Client: The target is the bacterial protein called Synthetically lethal with a defective Min system protein A.

Target sequence: MSFIEDSLITRINLILKDEKETMTRLRLIVQLILGFGERNPGLTRILTGHALMFEQDRLQGRINQLFERIEVQLRQVMRERKMREGEAFQADEALLASQLLAFCEGLLSRYVSF

Starting nanobody: EVQLVESGGGVVQPGGSLRLSCAASGFTFRLYAMYWYRQAAGIERELIASIAIFDYAFYVDSVKGRFTISRDNSENTMYLQMNSLRAEDTGLYYCAAEGRRGGRVYTYWGQGTLVTVSS

Predicted complex (target, then binder):
């Protein structure tokens, strides 16, 4: 679990280091989250409420915290747009980040159903 | 209750250095994004640096290369190392924390610490 979390966080940091355009950053992070979910179906089932009966509540807490941390990073990426590109988002960045993650979770839920 | 307490402000000559601290309590520090804002007289409060949960830090151009933001999750404290200070850096420096509480995202503010750069 900890190795998997660290791998995802490390890859997000590499995207932010290598890419400066906000919409490209967001697209690459979304692609990374979806690919992570495809490669880790047990964790994806836990994240999306499809956990098998022997999967533990403790993994649920860790996965939830991981995605809360990713949400914070997405808000920050969105907030930086004004300073990097001269144009802020027209909507609340907290709402946009939450919607983006909800979209990712919805796609992953469809992936692990059955 | 969320509390953010800034310290380390003071009077310093141009070219000097200061280190600001923001001690946090009342929330799970490692789950919050942390920010430094600055307010000069007659100007709106402006973001100058941020540090997320990961290693990523952001700086506005006017402080990049001179200021370094950091955090210590074991001490629930954020820092701002300010080097090569200029008169334009004079102002009230605020710590801010942003994270989820009860299903909503909130931003909490400290009371600020004054930095005066003068000869």
């Amino acid at each position: 679990m900890s190795f998997i979390e660290d791998s995802l966080i490390t890859r997000i940091n590499l995207i932010l280091k290598d890419e400066k355009e906000t919409m490209t950053r967001l697209r690459l992070i979304v692609q990374l989250i979806l690919g992570f979910g495809e490669r880790n179906p047990g964790l994806t089932r836990i994240l999306t409420g499809h956990a098998l009966m022997f999967e533990q509540d403790r993994l649920q807490g860790r996965i939830n915290q991981l995605f809360e941390r990713i949400e914070v990073q997405l808000r920050q990426v969105m907030r930086e747009r004004k300073m990097r590109e001269g144009e802020a988002f027209q909507a609340d960045e907290a709402l946009l980040a939450s919607q983006l993650l909800a979209f990712c979770e919805g796609l992953l839920s469809r992936y692990v159903s059955f | 209750e969320v509390q953010l307490v800034e310290s380390g402000g003071g009077v310093v000559q141009p070219g000097g250095s200061l280190r600001l601290s923001c001690a946090a309590s009342g929330f799970t520090f490692r789950l919050y994004a942390m920010y430094w804002y600055r307010q000069a007289a007659g100007i709106e409060r402006e973001l100058i640096a941020s540090i997320a949960i990961f290693d990523y830090a952001f700086y506005v151009d006017s402080v990049k290369g001179r200021f370094t933001i950091s955090r210590d999750n074991s001490e629930n404290t954020m820092y701002l190392q300010m080097n090569s200070l200029r008169a334009e850096d004079t102002g009230l420096y605020y710590c801010a924390a942003e994270g989820r509480r009860g299903g909503r995202v909130y931003t909490y503010w400290g009371q600020g610490t004054l930095v005066t750069v003068s000869s």

Consultant: Every structure and binding effect discussed here is a computed prediction rather than a measurement.

Client: Numbering sequentially along each chain, the first round is T107D in the binder's CDR3. What happens?

Consultant: It scores below the starting design, which remains the parent sequence. Neither version can be placed reliably on the target, so contacts cannot explain the drop.

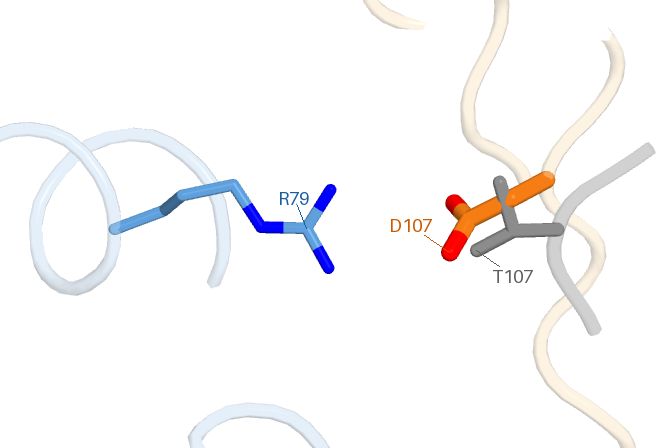
T107D near target R79, with the old side chain gray, the new one orange and the target blue. Throughout, dashed lines are the polar contacts of just the one model drawn; the text follows the consensus of the predictions, so the two can differ.

Client: What about E98D, also in CDR3?

Consultant: Predicted binding is far stronger. Where the start had no dependable binding arrangement, D98 now forms a salt bridge with R79 on a target helix. Aspartate keeps glutamate's charge but is one carbon shorter, which probably positions that charge better. E98D enters the parent sequence.

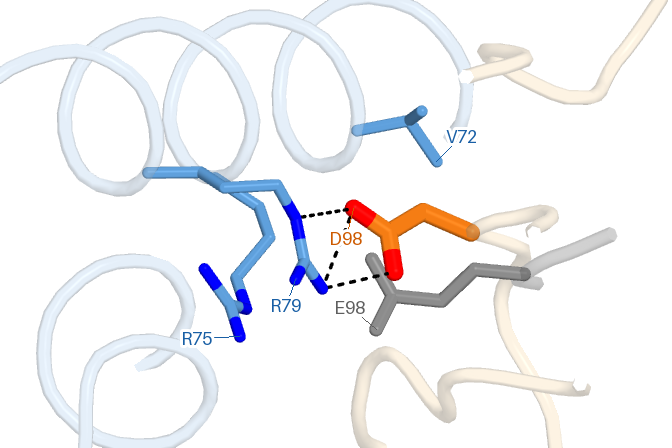
E98D with target V72, R75 and R79.

Client: And reversing that charge with D98K?

Consultant: That is expected to hurt greatly. The variant has no reliable placement, and lysine cannot replace the salt bridge to target R79, whose positive charge would likely repel it.

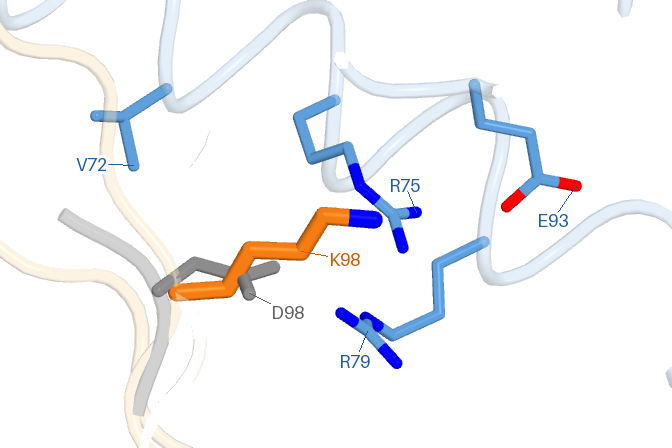
D98K laid onto the parent's pose, with target V72, R75, R79 and E93.

Client: How does the hydrophobic D98I fare?

Consultant: It scores far below the parent sequence. The binder sits differently, with I98 only grazing target R110 and the bridge to target R79 gone. This suggests that the aspartate helps set where the binder docks. D98 stays.

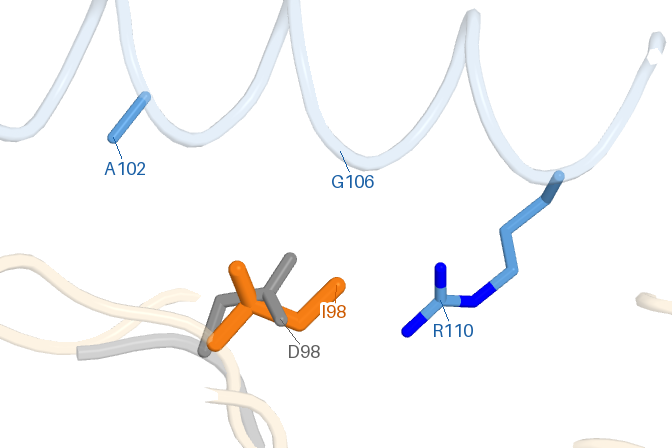
D98I with the old binder laid onto the new pose, beside target A102, G106 and R110.

Client: Further along CDR3, what does R104K do?

Consultant: Predicted affinity is about the same. R104 forms a salt bridge with D92 in a target loop, while lysine finds no lasting partner. That bridge seems to contribute little, though the parent sequence keeps R104.

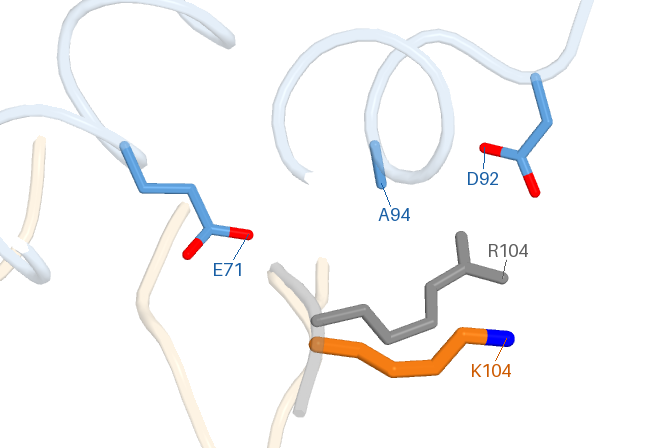
R104K with target E71, D92 and A94.

Client: And V105Y, next door?

Consultant: The modelled interaction gets much weaker, so V105 stays. Valine rests against target E71, V72 and R75, whereas the tyrosine variant has no trustworthy placement. A compact side chain seems to fit against this helix where a large ring may not.

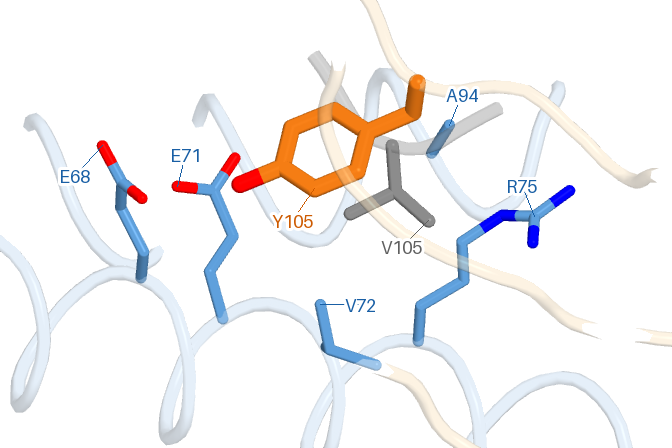
V105Y with target E68, E71, V72, R75 and A94.

Client: Moving to CDR2, what comes of F58D?

Consultant: It is expected to help, and it joins E98D in the parent sequence. Phenylalanine lies against target E80, M83 and R84. Aspartate still touches R84 and forms salt bridges with target K20, R25 and R84. Matching this positive cluster apparently outweighs both the nearby negative charge of E80 and a lost hydrogen bond from binder I51's backbone to target Q76.

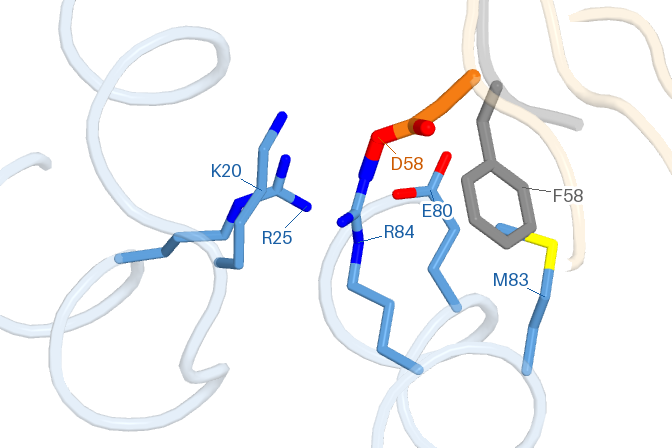
F58D with target K20, R25, E80, M83 and R84.

Client: What about R100K in CDR3?

Consultant: It scores level with the parent sequence and is not adopted. Both residues lean on target E68 and E71 and form a salt bridge with E71, so either long, positive side chain appears to serve. Binder D58 loses its bridge to target K20 at no evident cost.

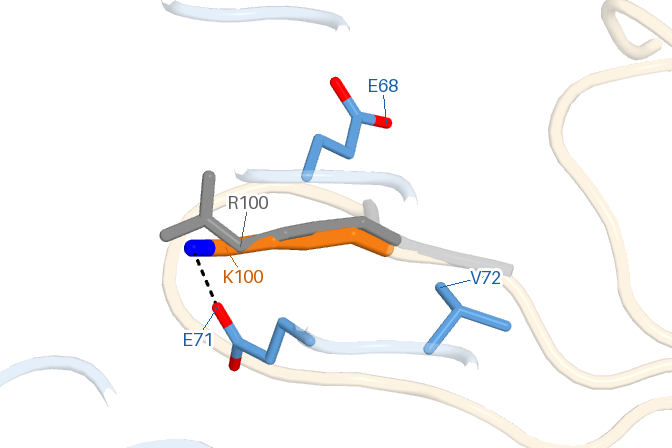
R100K with target E68, E71 and V72.

Client: How does the round with Y35W, in CDR1, go?

Consultant: Predicted binding is much weaker, and Y35 stays. Tryptophan keeps tyrosine's packing against target Q76 and R79 and adds a hydrogen bond to target E80. CDR2 contacts shift too: binder I53 replaces F54 against target Q73, and binder I51 and F54 gain backbone hydrogen bonds to target Q76 and N13. These contacts do not explain the loss, though the larger ring may be hard to accommodate.

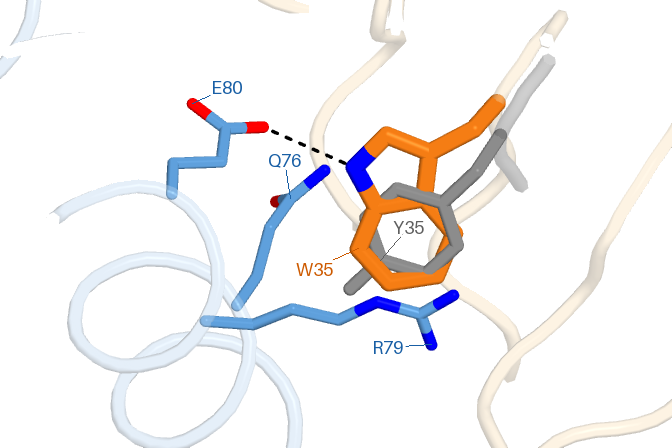
Y35W with target Q76, R79 and E80.

Client: Back in CDR3, what about D98Q?

Consultant: Predicted affinity is far lower. Neutral glutamine cannot make the salt bridge to target R79, and no convincing docking emerges. With glutamate, lysine and isoleucine also far behind, the position seems to need both negative charge and short reach, so D98 remains.

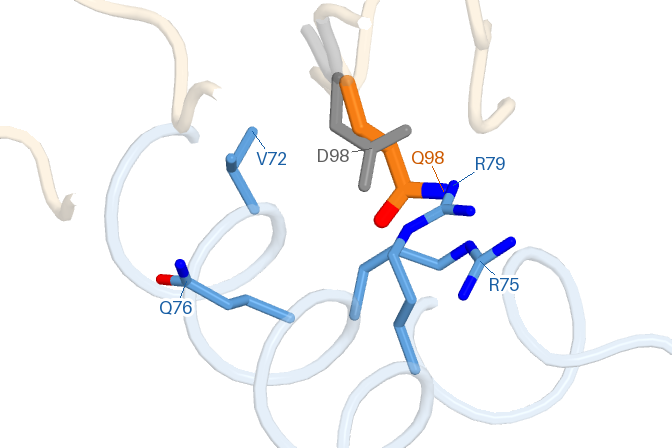
D98Q laid onto the parent's pose, with target V72, R75, Q76 and R79.

Client: And lengthening the CDR2 acid with D58E?

Consultant: The modelled interaction is essentially unchanged. Glutamate keeps the bridges to target R25 and R84, loses the one to K20 and presses against target E80, while binder I51 regains its backbone bond to target Q76. This site appears to accept either length of acid. The parent sequence keeps D58.

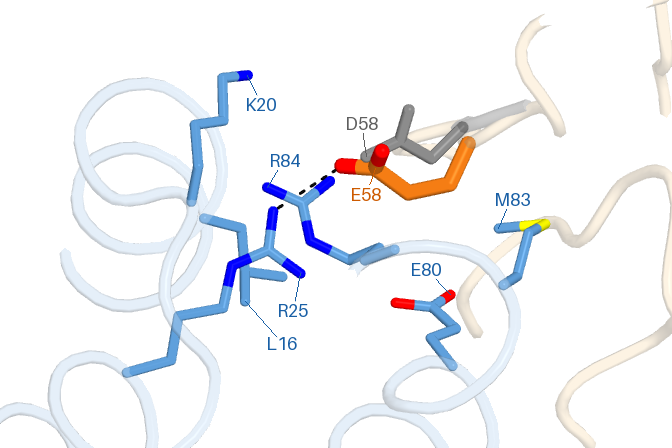
D58E with target L16, K20, R25, E80, M83 and R84.

Client: What does F54Y do in the same loop?

Consultant: It scores about the same, and F54 stays. Phenylalanine contacts target I9, I12, R69 and Q73. Tyrosine keeps I9 and R69 and adds a hydrogen bond to R69, perhaps offsetting the reduced packing. Binder D58 also trades its bridge to target K20 for contact with target M83.

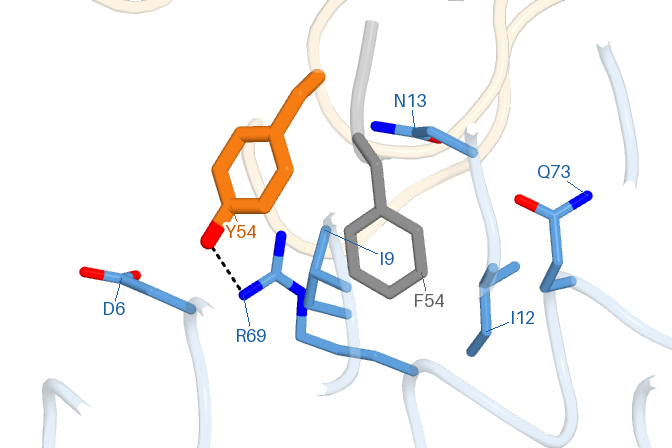
F54Y with target D6, I9, I12, N13, R69 and Q73.

Client: And L31S in CDR1?

Consultant: Predicted binding holds steady, and the change is not kept. Leucine touches target Q65 and R69, while serine reaches only R69. Elsewhere, binder I51 and F54 gain backbone hydrogen bonds, and D58 again swaps target K20 for M83. Leucine's bulk seems dispensable.

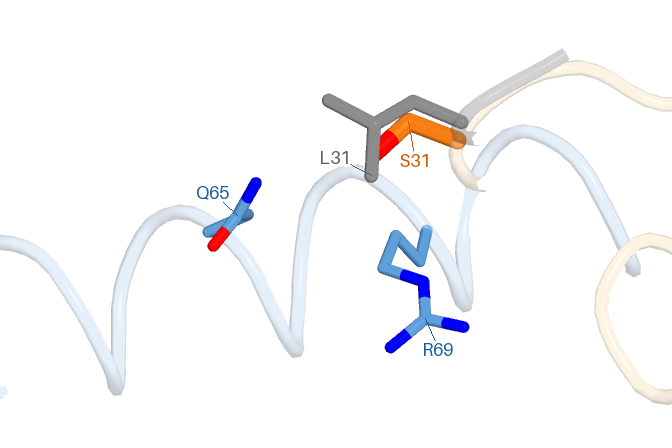
L31S with target Q65 and R69.

Client: What happens with R100H in CDR3?

Consultant: Predicted affinity hardly moves, so R100 stays. Histidine still lies against target E68 and E71, with a hydrogen bond to E71 replacing the salt bridge, while binder F54 loses contact with target I12 and Q73. A full positive charge looks unnecessary here.

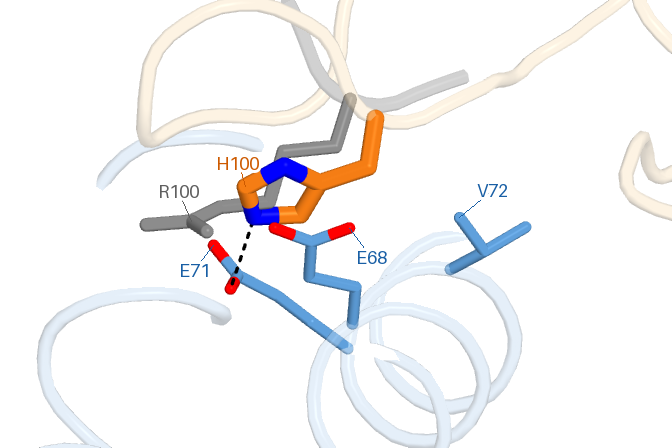
R100H with target E68, E71 and V72.

Client: How about A52S in CDR2?

Consultant: The modelled interaction gets stronger, and A52S joins E98D/F58D in the parent sequence. Alanine only brushes target Q73 and Q76, and serine is just as light on those and on target N13. The gains are among its binder neighbours: S50 hydrogen-bonds to target Q76, I53 meets target V72, and F54 makes a backbone hydrogen bond to N13. Serine may therefore act indirectly, by settling the loop.

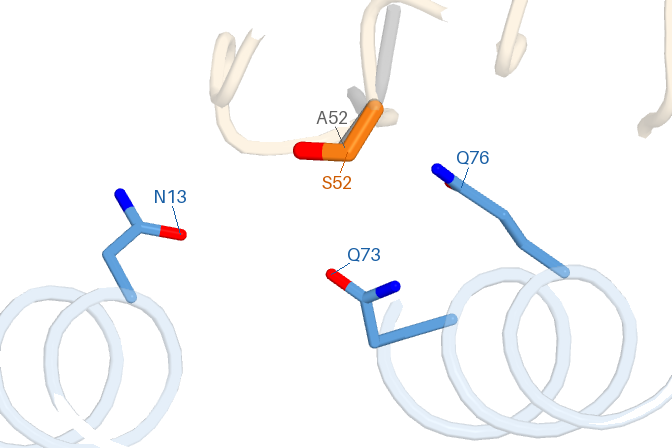
A52S with target N13, Q73 and Q76.

Client: What if R104G removes that CDR3 side chain entirely?

Consultant: It scores on a par with the parent sequence and is not carried forward. The salt bridge to target D92 disappears, and glycine merely skims target E71. As with lysine, losing that bridge seems to cost little.

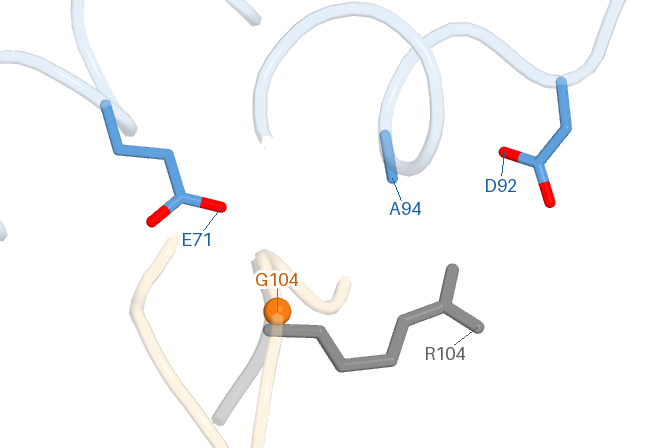
R104G with target E71, D92 and A94.

Client: And R100K again, now with S52 present?

Consultant: Predicted binding is again about equal. Lysine reproduces arginine's packing against target E68 and E71 and its salt bridge to E71. The parent sequence retains R100.

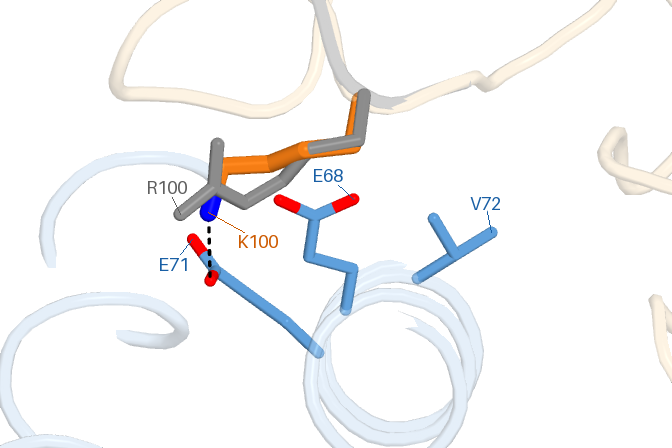
R100K beside target E68, E71 and V72.

Client: What does Y56D do in CDR2?

Consultant: It is expected to hurt badly, so Y56 stays. Tyrosine lies along target N13, L16 and K17 and hydrogen-bonds to target K20, whereas aspartate offers only a salt bridge to K17. Binder F54 and D58 pick up contacts, but binder S50, I53 and F54 lose theirs with target Q76, V72 and I12, respectively. A charge pair apparently cannot replace the ring's broad coverage.

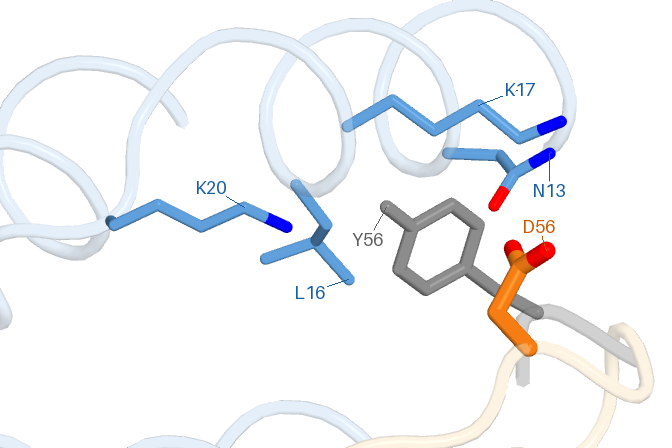
Y56D with target N13, L16, K17 and K20.

Client: And the nearby F54D?

Consultant: Predicted affinity is much lower, and the change is dropped. In this parent, phenylalanine spans target I9, I12, R69, I70 and Q73. Aspartate makes just a salt bridge to R69, and binder L31, S50 and I53 lose contacts with target Q65, Q76 and V72. Since tyrosine was tolerated, this largely hydrophobic patch probably suits a ring much better than a small charged group.

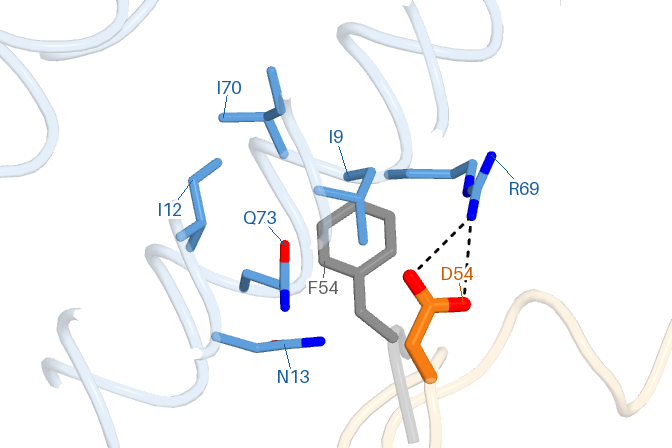
F54D with target I9, I12, N13, R69, I70 and Q73.

Client: Which design comes out best overall?

Consultant: A52S/F58D/E98D, which scores far above the start and has a confidently predicted interface.

Final sequence: EVQLVESGGGVVQPGGSLRLSCAASGFTFRLYAMYWYRQAAGIERELIASISIFDYADYVDSVKGRFTISRDNSENTMYLQMNSLRAEDTGLYYCAADGRRGGRVYTYWGQGTLVTVSS

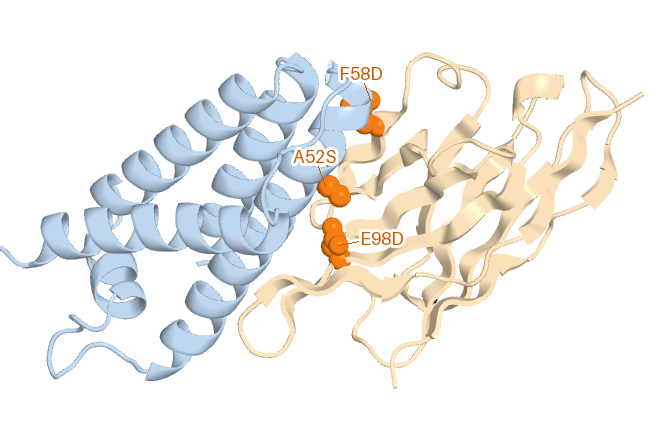
The whole final complex, with the target pale blue, the binder pale orange and side chains that differ from the start as orange spheres.

Client: So what does this target want from a binder?

Consultant: The predictions favor a short acid at binder position 98, facing target R79, which binder Y35, Y37 and T107 also contact. They favor an acid of either length at 58, facing target R25 and R84. In the same loop they prefer aromatic rings at 54 and 56 against the target's helices, and serine over alanine at 52. The framework adds a salt bridge from E44 to target K82 and packing from L47 and V60 against target M83, though no round tests these.

Binder positions 31, 100 and 104 tolerate the changes tried. The predictions argue against replacing D98, enlarging Y35 to tryptophan or V105 to tyrosine, and trading the rings at 54 or 56 for aspartate, even when that creates a salt bridge.